# A nanobody against the helices and loop of YybR

## The target surface

The nanobody covered a mostly helical patch of YybR, a putative HTH-type transcriptional regulator from Bacteroidota. On one side a helix ended in a short polar loop, and on the other a helical stretch offered a lysine beside hydrophobic side chains.

Target: MAAIKESSTIQQNKKIALDLCPVTYVMEKIGGYWKPIILYHLSTSDKRYSELKRAIPAVTEKMLIQHLKQLENDGLVIRTAKPVVPPHVTYNLSQSGKGLIPVIQAMAEWAFKEMEGEYK

Starting nanobody: EVQLVESGGGVVQPGGSLRLSCAASGFTISSYNLYWYRQAAGIERELIASILSSGSTDYVDSVKGRFTISRDNSENTMYLQMNSLRAEDTGLYYCAAPVERRGYLRLYWGQGTLVTVSS

Structure prediction before any mutation:
Amino acid sequence: MAAIKESSTIQQNKKIALDLCPVTYVMEKIGGYWKPIILYHLSTSDKRYSELKRAIPAVTEKMLIQHLKQLENDGLVIRTAKPVVPPHVTYNLSQSGKGLIPVIQAMAEWAFKEMEGEYK
Amino acid sequence: EVQLVESGGGVVQPGGSLRLSCAASGFTISSYNLYWYRQAAGIERELIASILSSGSTDYVDSVKGRFTISRDNSENTMYLQMNSLRAEDTGLYYCAAPVERRGYLRLYWGQGTLVTVSS
């Protein structure tokens, strides 16, 4: 009987893809619907949580909190809490996160051209 | 229309100083993060300094302590004071701003101003 080795874990696929293409590294950090949108809003100004939620009304609070934590853990977003009463918490892009601004803009420019049919 | 126009570039000896300006029109700079980039020949543009809408500043290590980013909200103008210039600071200097217009965020660039550090 042949051994069954057909299933790959998500972790194995990530390892293989990262070895093949550095763009996979970027997709690991900012892939999905909400992370590029959050990064875009933080590129224009530093923001409190409530300002981000107001700017992205379609995202749930649970999703926004979760994604901000992930972006912070990945070193793209900085959370700053000032020692005042009441506590003042803001989010801004790290140096690494700022380096992504031209990347996301290039993706948006390609998308605008595609949606307008300029490549046809 | 959003526009950014750099000025103040020139030729300077090592150890010298220059002050770059970035005049903005079509938006109010106090509401936005603003960025300075530079591009040496044959190299991609690199972010070197930022000033957040809050006024907080940030620098890459290669310019820390030598360059100072600032802004004058009444003149709608950002500045880069460059001191203790070195040959490796030679390049085109661009200001950039990600500005939201008509529901779309766009990264706007100036045309660049040339800084040459040579003896």

The first target helix contributed Y40 to T44 and led into the loop residues S45 and D46. N92 lay on a strand, while Q95, K98, I101, P102, Q105 and F112 were helical. Numbering runs sequentially along each chain and follows no antibody scheme.

All structures and binding effects here were computed, not measured, and may be mistaken. Each round made one or more swaps in the parent, the best design up to that point, and was judged against it.

## The helix end and adjoining loop

Round 1 tried N33L+S54H. In the binder's CDR1, N33 had hydrogen-bonded to the target backbone at L42, S43 and T44 and rested against T44 and S45. In CDR2, S54 had hydrogen-bonded to target D46. The variant was expected to be a weaker binder and was dropped. It could not be placed reliably on the target, but leucine's inability to make side-chain hydrogen bonds may have contributed.

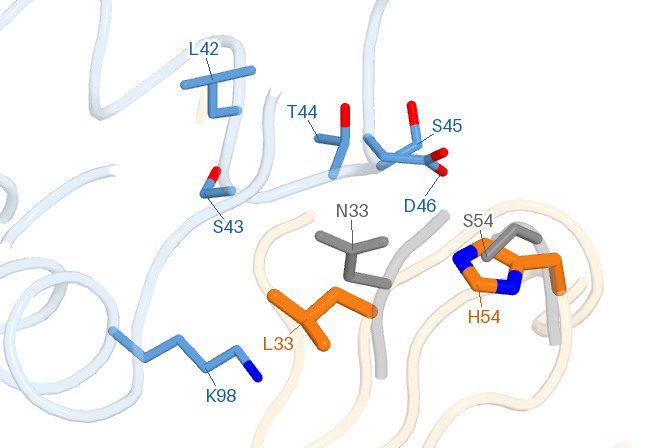
N33L+S54H near target L42 to D46 and K98, with old side chains in gray, new ones in orange and target residues in blue. Dashes in these pictures mark polar contacts in a single prediction; some don't hold up in repeat predictions, and the text doesn't count them.

Round 2 removed hydroxyls with Y35F+Y104F. Y35 in CDR1 had hydrogen-bonded to the backbone of target S43 and leaned on K98 and I101, while Y104 in CDR3 only grazed target F112. The pair was predicted to be tolerated, with no gain, so the parent stayed. The binding geometry was uncertain, though the result suggested that neither hydroxyl was essential while the rings remained.

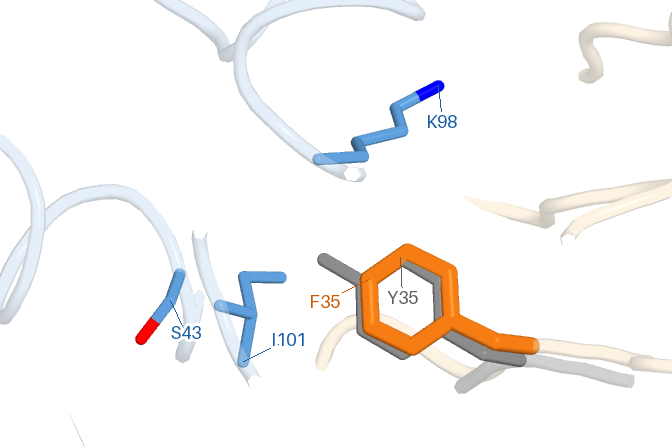
Y35F beside target S43, K98 and I101.

In round 3, S54E replaced the CDR2 serine that hydrogen-bonded to target D46. The swap was predicted to be damaging and was not kept. No dependable model of the complex emerged. A longer, negatively charged side chain would plausibly be both crowded and repelled beside the aspartate.

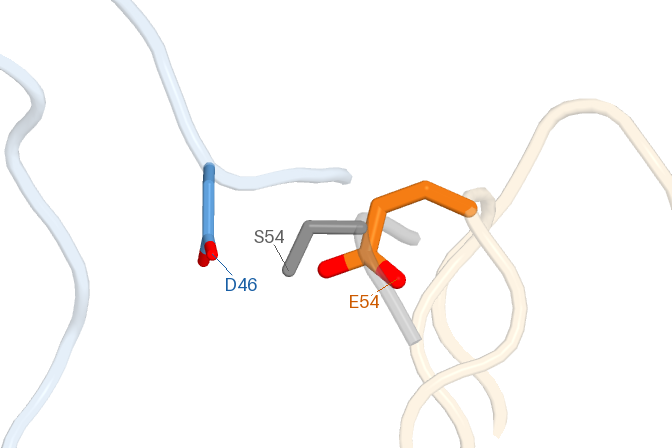
S54E beside target D46.

Round 4 tested S53Q+Y104V. S53 in CDR2 had touched target S45 and hydrogen-bonded to D46, and Y104 lay at the fringe of target F112. Predicted binding was about the same, and the parent was retained. Q53 kept the S45 contact without the hydrogen bond, while V104 settled against F112. A loss and a gain may have cancelled, or both may have mattered little.

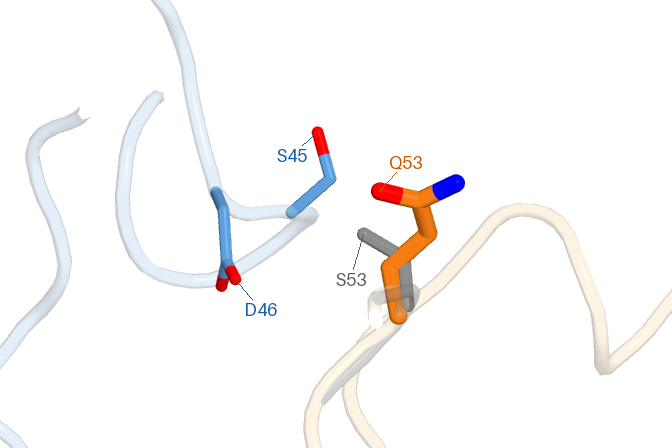
S53Q with target S45 and D46.

## Around F112, K98 and T44

Round 5 made the single swap Y104R, where the tyrosine had only brushed target F112. This design was expected to be a stronger binder and became the parent. R104 lay against F112, and the binder's S54 gained a backbone hydrogen bond to target D46. Arginine's reach and flat, charged tip can suit an aromatic neighbour. Valine had also reached F112 without a net gain in its pair, however, so contact alone may not explain the result.

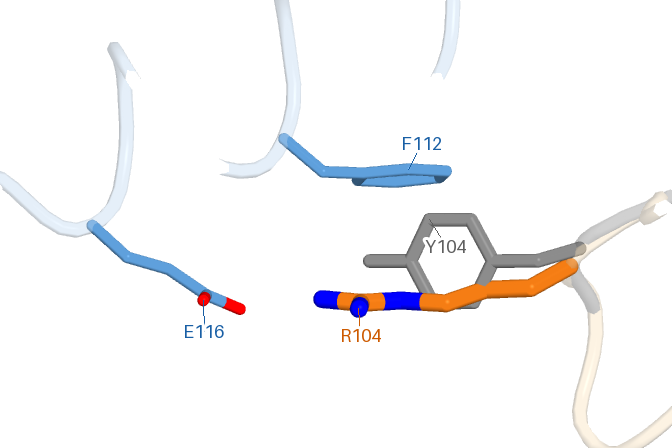
Y104R with target F112 and E116.

Round 6 introduced S50F in CDR2, where the serine had touched and hydrogen-bonded to target K98. It was predicted to be severely damaging and was discarded. The variant had no trustworthy placement. Phenylalanine cannot supply that hydrogen bond, and its ring probably crowded the space occupied by the lysine.

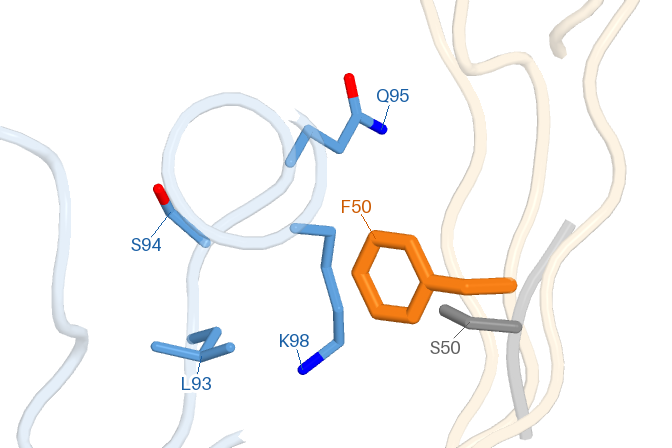
S50F among target L93, S94, Q95 and K98.

Round 7 combined S53T+P98V. S53 had contacted target S45 and D46, and the binder's P98 in CDR3 had sat against target S43 and T44. The combination was predicted to be advantageous, and both swaps were carried forward. T53 kept serine's contacts and added a backbone hydrogen bond to D46, while V98 extended its reach to target Y40. The binder's N33 lost its hold on S43. Compact, branched side chains may have filled these sites better, but neither swap was tested alone.

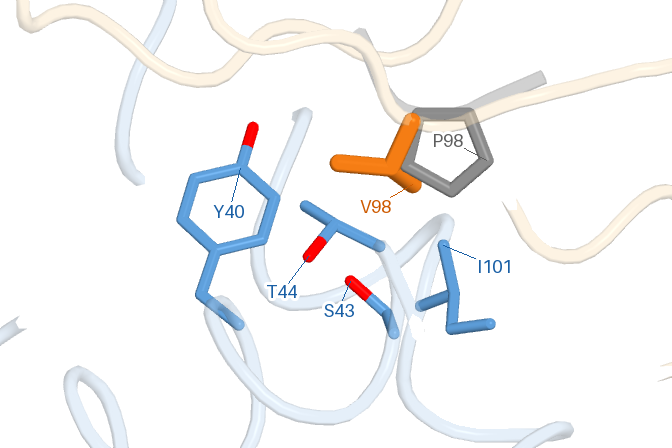
P98V with target Y40, S43, T44 and I101.

Round 8 tried S31N, at a CDR1 position that had skimmed target T44 and S45. The swap was predicted to be neutral and was not adopted. Asparagine made the same marginal contacts, as might be expected at the rim of an interface.

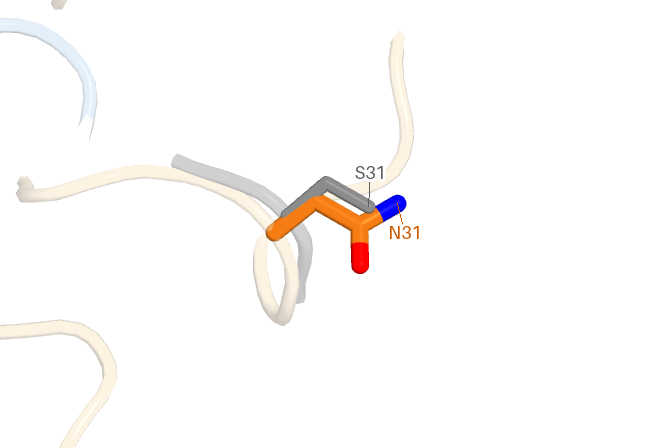
S31N, with no target residue close enough to be drawn.

In round 9, S50R+R106T changed the serine bonded to target K98 and a CDR3 arginine that scarcely reached target Y40 and Q105. A much weaker binder was expected, so the parent stood. The new contacts could not be established. Arginine at position 50 would bring bulk and positive charge next to K98, and a lack of room would also fit S50F, although R106T may have shared the blame.

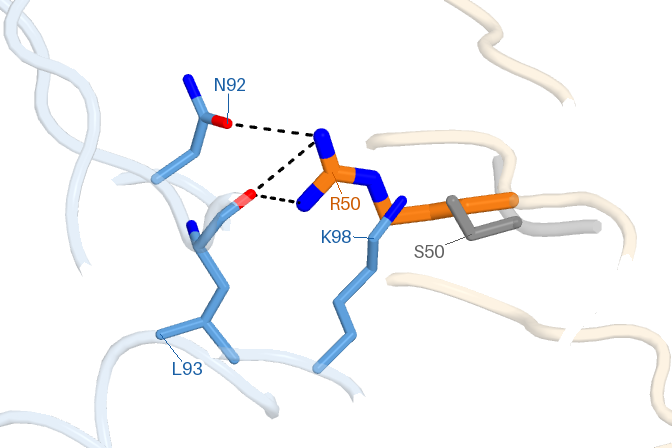
S50R near target N92, L93 and K98.

## CDR3 between Y40 and Q105

Round 10 tested R106Y+L107I. R106 had been peripheral, whereas L107 had lain across target I101, P102 and Q105 and made a backbone hydrogen bond to Q105. The pair was predicted to be highly damaging and was rejected. I107 lost the P102 contact and the hydrogen bond, Y106 only grazed Y40, and R104 left F112. New framework contacts, from Y37 to target K98, L47 to Q95 and W109 to Q105, did not compensate. Branching nearer the backbone at position 107 may have helped to shift CDR3.

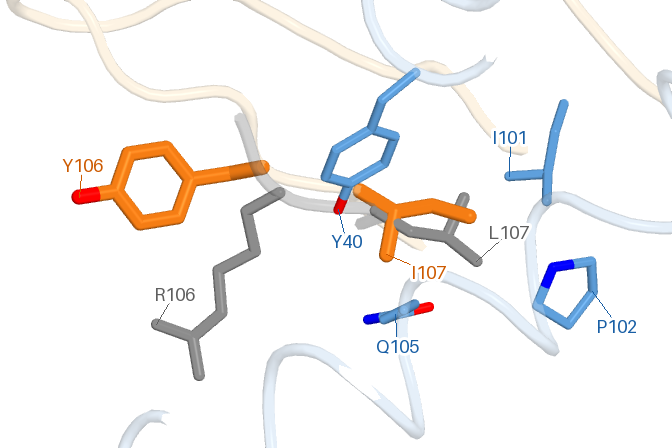
R106Y+L107I with target Y40, I101, P102 and Q105.

Round 11 made V98H, replacing the valine nestled against target Y40, S43 and T44. The variant was expected to be a far weaker binder, and valine stayed. Histidine kept Y40 and S43, hydrogen-bonded to S43 and reached I101, but lost T44. These contacts did not readily explain so large a drop. Burying a larger, polar ring may have cost more than the new bond returned.

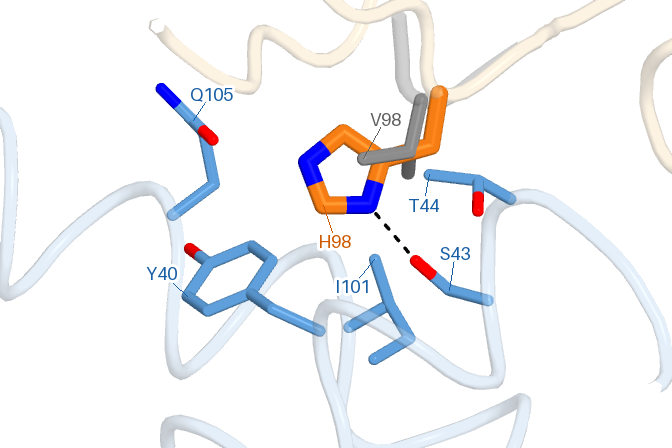
V98H among target Y40, S43, T44, I101 and Q105.

Round 12 tried R106N+L107Y, again changing the loosely engaged arginine and the leucine that covered target I101, P102 and Q105. The predicted damage was large, and neither swap was kept. The complex was too uncertain to interpret. Tyrosine may have been too big for the leucine's site, though an effect of losing R106 could not be excluded.

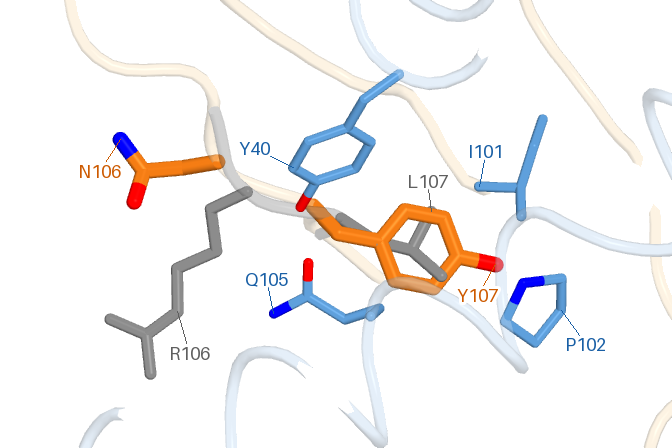
R106N+L107Y with target Y40, I101, P102 and Q105.

## The D46 loop and N92

Round 13 shortened side chains with Y32S+T53G. Y32 in CDR1 had rested on target T44, and T53 had touched S45 and hydrogen-bonded to D46. The swaps were predicted to be tolerated without benefit, leaving the parent unchanged. S32 hardly reached T44, G53 kept only the backbone bond to D46, and the binder's L105 also lost T44. The side chains at 32 and 53 therefore seemed to contribute little.

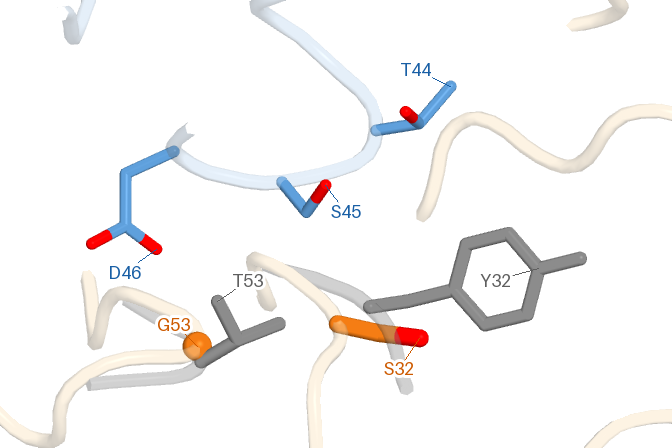
Y32S+T53G beside target T44, S45 and D46.

Round 14 introduced L52S+S56R in CDR2. L52 had by then been lying against target D46 and N92, while S56 had no lasting contact. The result was expected to be a stronger binder, and it became the parent. R56 formed a salt bridge with D46 and took over the N92 contact, while S52 only brushed D46. The binder's N33 gained a hydrogen bond to D46, and T53 lost S45. The charge pairing probably outweighed R56's closeness to the positive target K98, and the smaller residue at 52 may have made room, but the two effects were not separated.

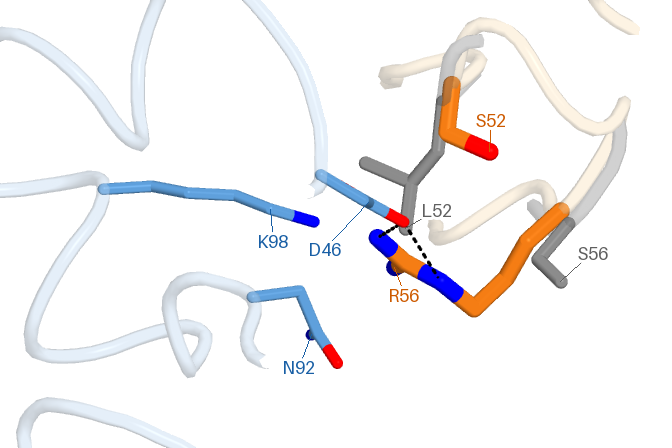
L52S+S56R with target D46, N92 and K98.

## From S43 across to Q95 and Q105

Round 15 tested Y35V+R106Q. Y35 had linked the backbone of target S43 with K98 and I101, and R106 had lightly touched Y40 and Q105. This pair was predicted to be damaging and was set aside. V35 had no consistent contact with the target, and Q106 only skimmed Q105. Since phenylalanine had been tolerated at 35, losing the reach of an aromatic ring was a likely cause.

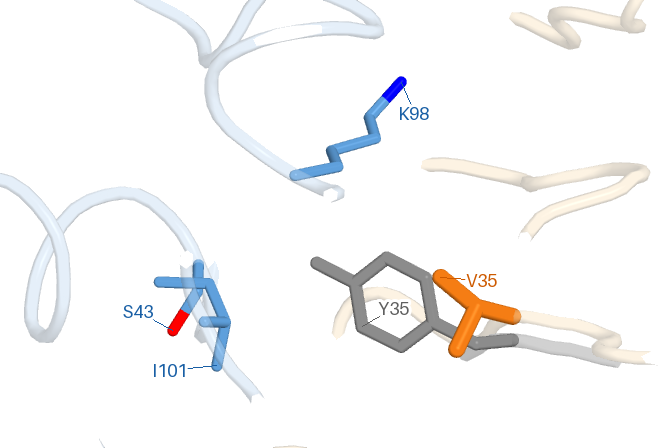
Y35V with target S43, K98 and I101.

In round 16, N33R+D58G replaced the asparagine hydrogen-bonded to target L42, T44 and D46, along with the CDR2 aspartate that formed a salt bridge with target K98. The variant was expected to be a much weaker binder and went no further. Its position on the target was unresolved. Arginine probably fitted poorly at the helix end, and glycine removed a charge partner for K98. Either or both could have accounted for the loss.

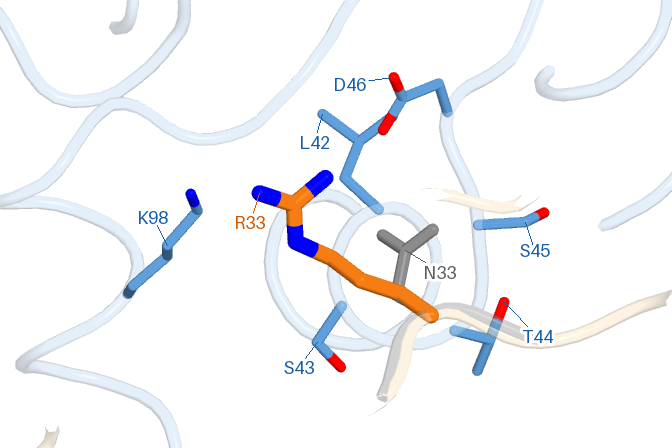
N33R laid onto the earlier design's pose, near target L42 to D46 and K98.

Round 17 combined Y59H+L107I. Y59 in CDR2 had made only glancing contact with target Q95, while L107 spanned I101, P102 and Q105. The swaps were predicted to be damaging, and the parent remained. H59 gained a backbone hydrogen bond to Q95. I107 kept its contact and backbone bond with Q105 but lost I101 and P102. As in round 10, isoleucine appeared to cover this hydrophobic patch less well than leucine.

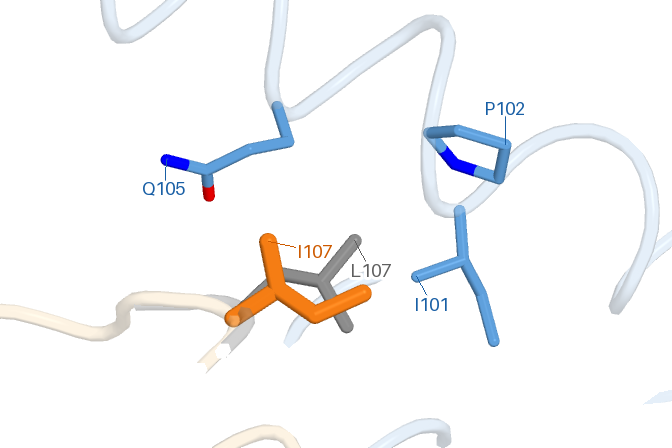
L107I beside target I101, P102 and Q105.

## The whole interface

The best design came from round 14 and carried L52S+S53T+S56R+P98V+Y104R. It was expected to be a much stronger binder than the starting nanobody, with moderate confidence in the modelled interface.

Final nanobody: EVQLVESGGGVVQPGGSLRLSCAASGFTISSYNLYWYRQAAGIERELIASISTSGRTDYVDSVKGRFTISRDNSENTMYLQMNSLRAEDTGLYYCAAVVERRGRLRLYWGQGTLVTVSS

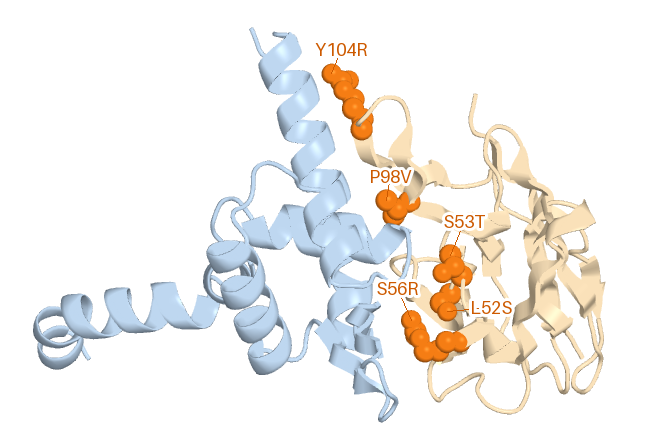
The final complex, with the target in pale blue, the binder in pale orange and side chains that differ from the start as orange spheres.

## What YybR wanted from a binder

Around target K98, the predictions favored a small hydrogen-bonding serine at binder position 50 and an aromatic ring at 35, with D58 supplying the opposite charge. At the helix end and loop, they favored asparagine at 33 to bond with the target backbone, serine at 54, and arginine at 56, accompanied by serine at 52, to pair with target D46.

In CDR3, the predictions favored a compact hydrophobic valine at 98 against target Y40, S43 and T44, arginine at 104 beside F112, and leucine at 107 across I101, P102 and Q105. Binder positions 31, 32 and 53 appeared permissive.

The changes to avoid were bulky residues at 50, glutamate at 54 and histidine at 98. On the less direct evidence of paired swaps, the predictions also argued against replacing N33, D58 or L107, or removing the ring at 35. R106 made little contact, yet every pair that replaced it was predicted to bind more weakly, so it could not be assumed free to change.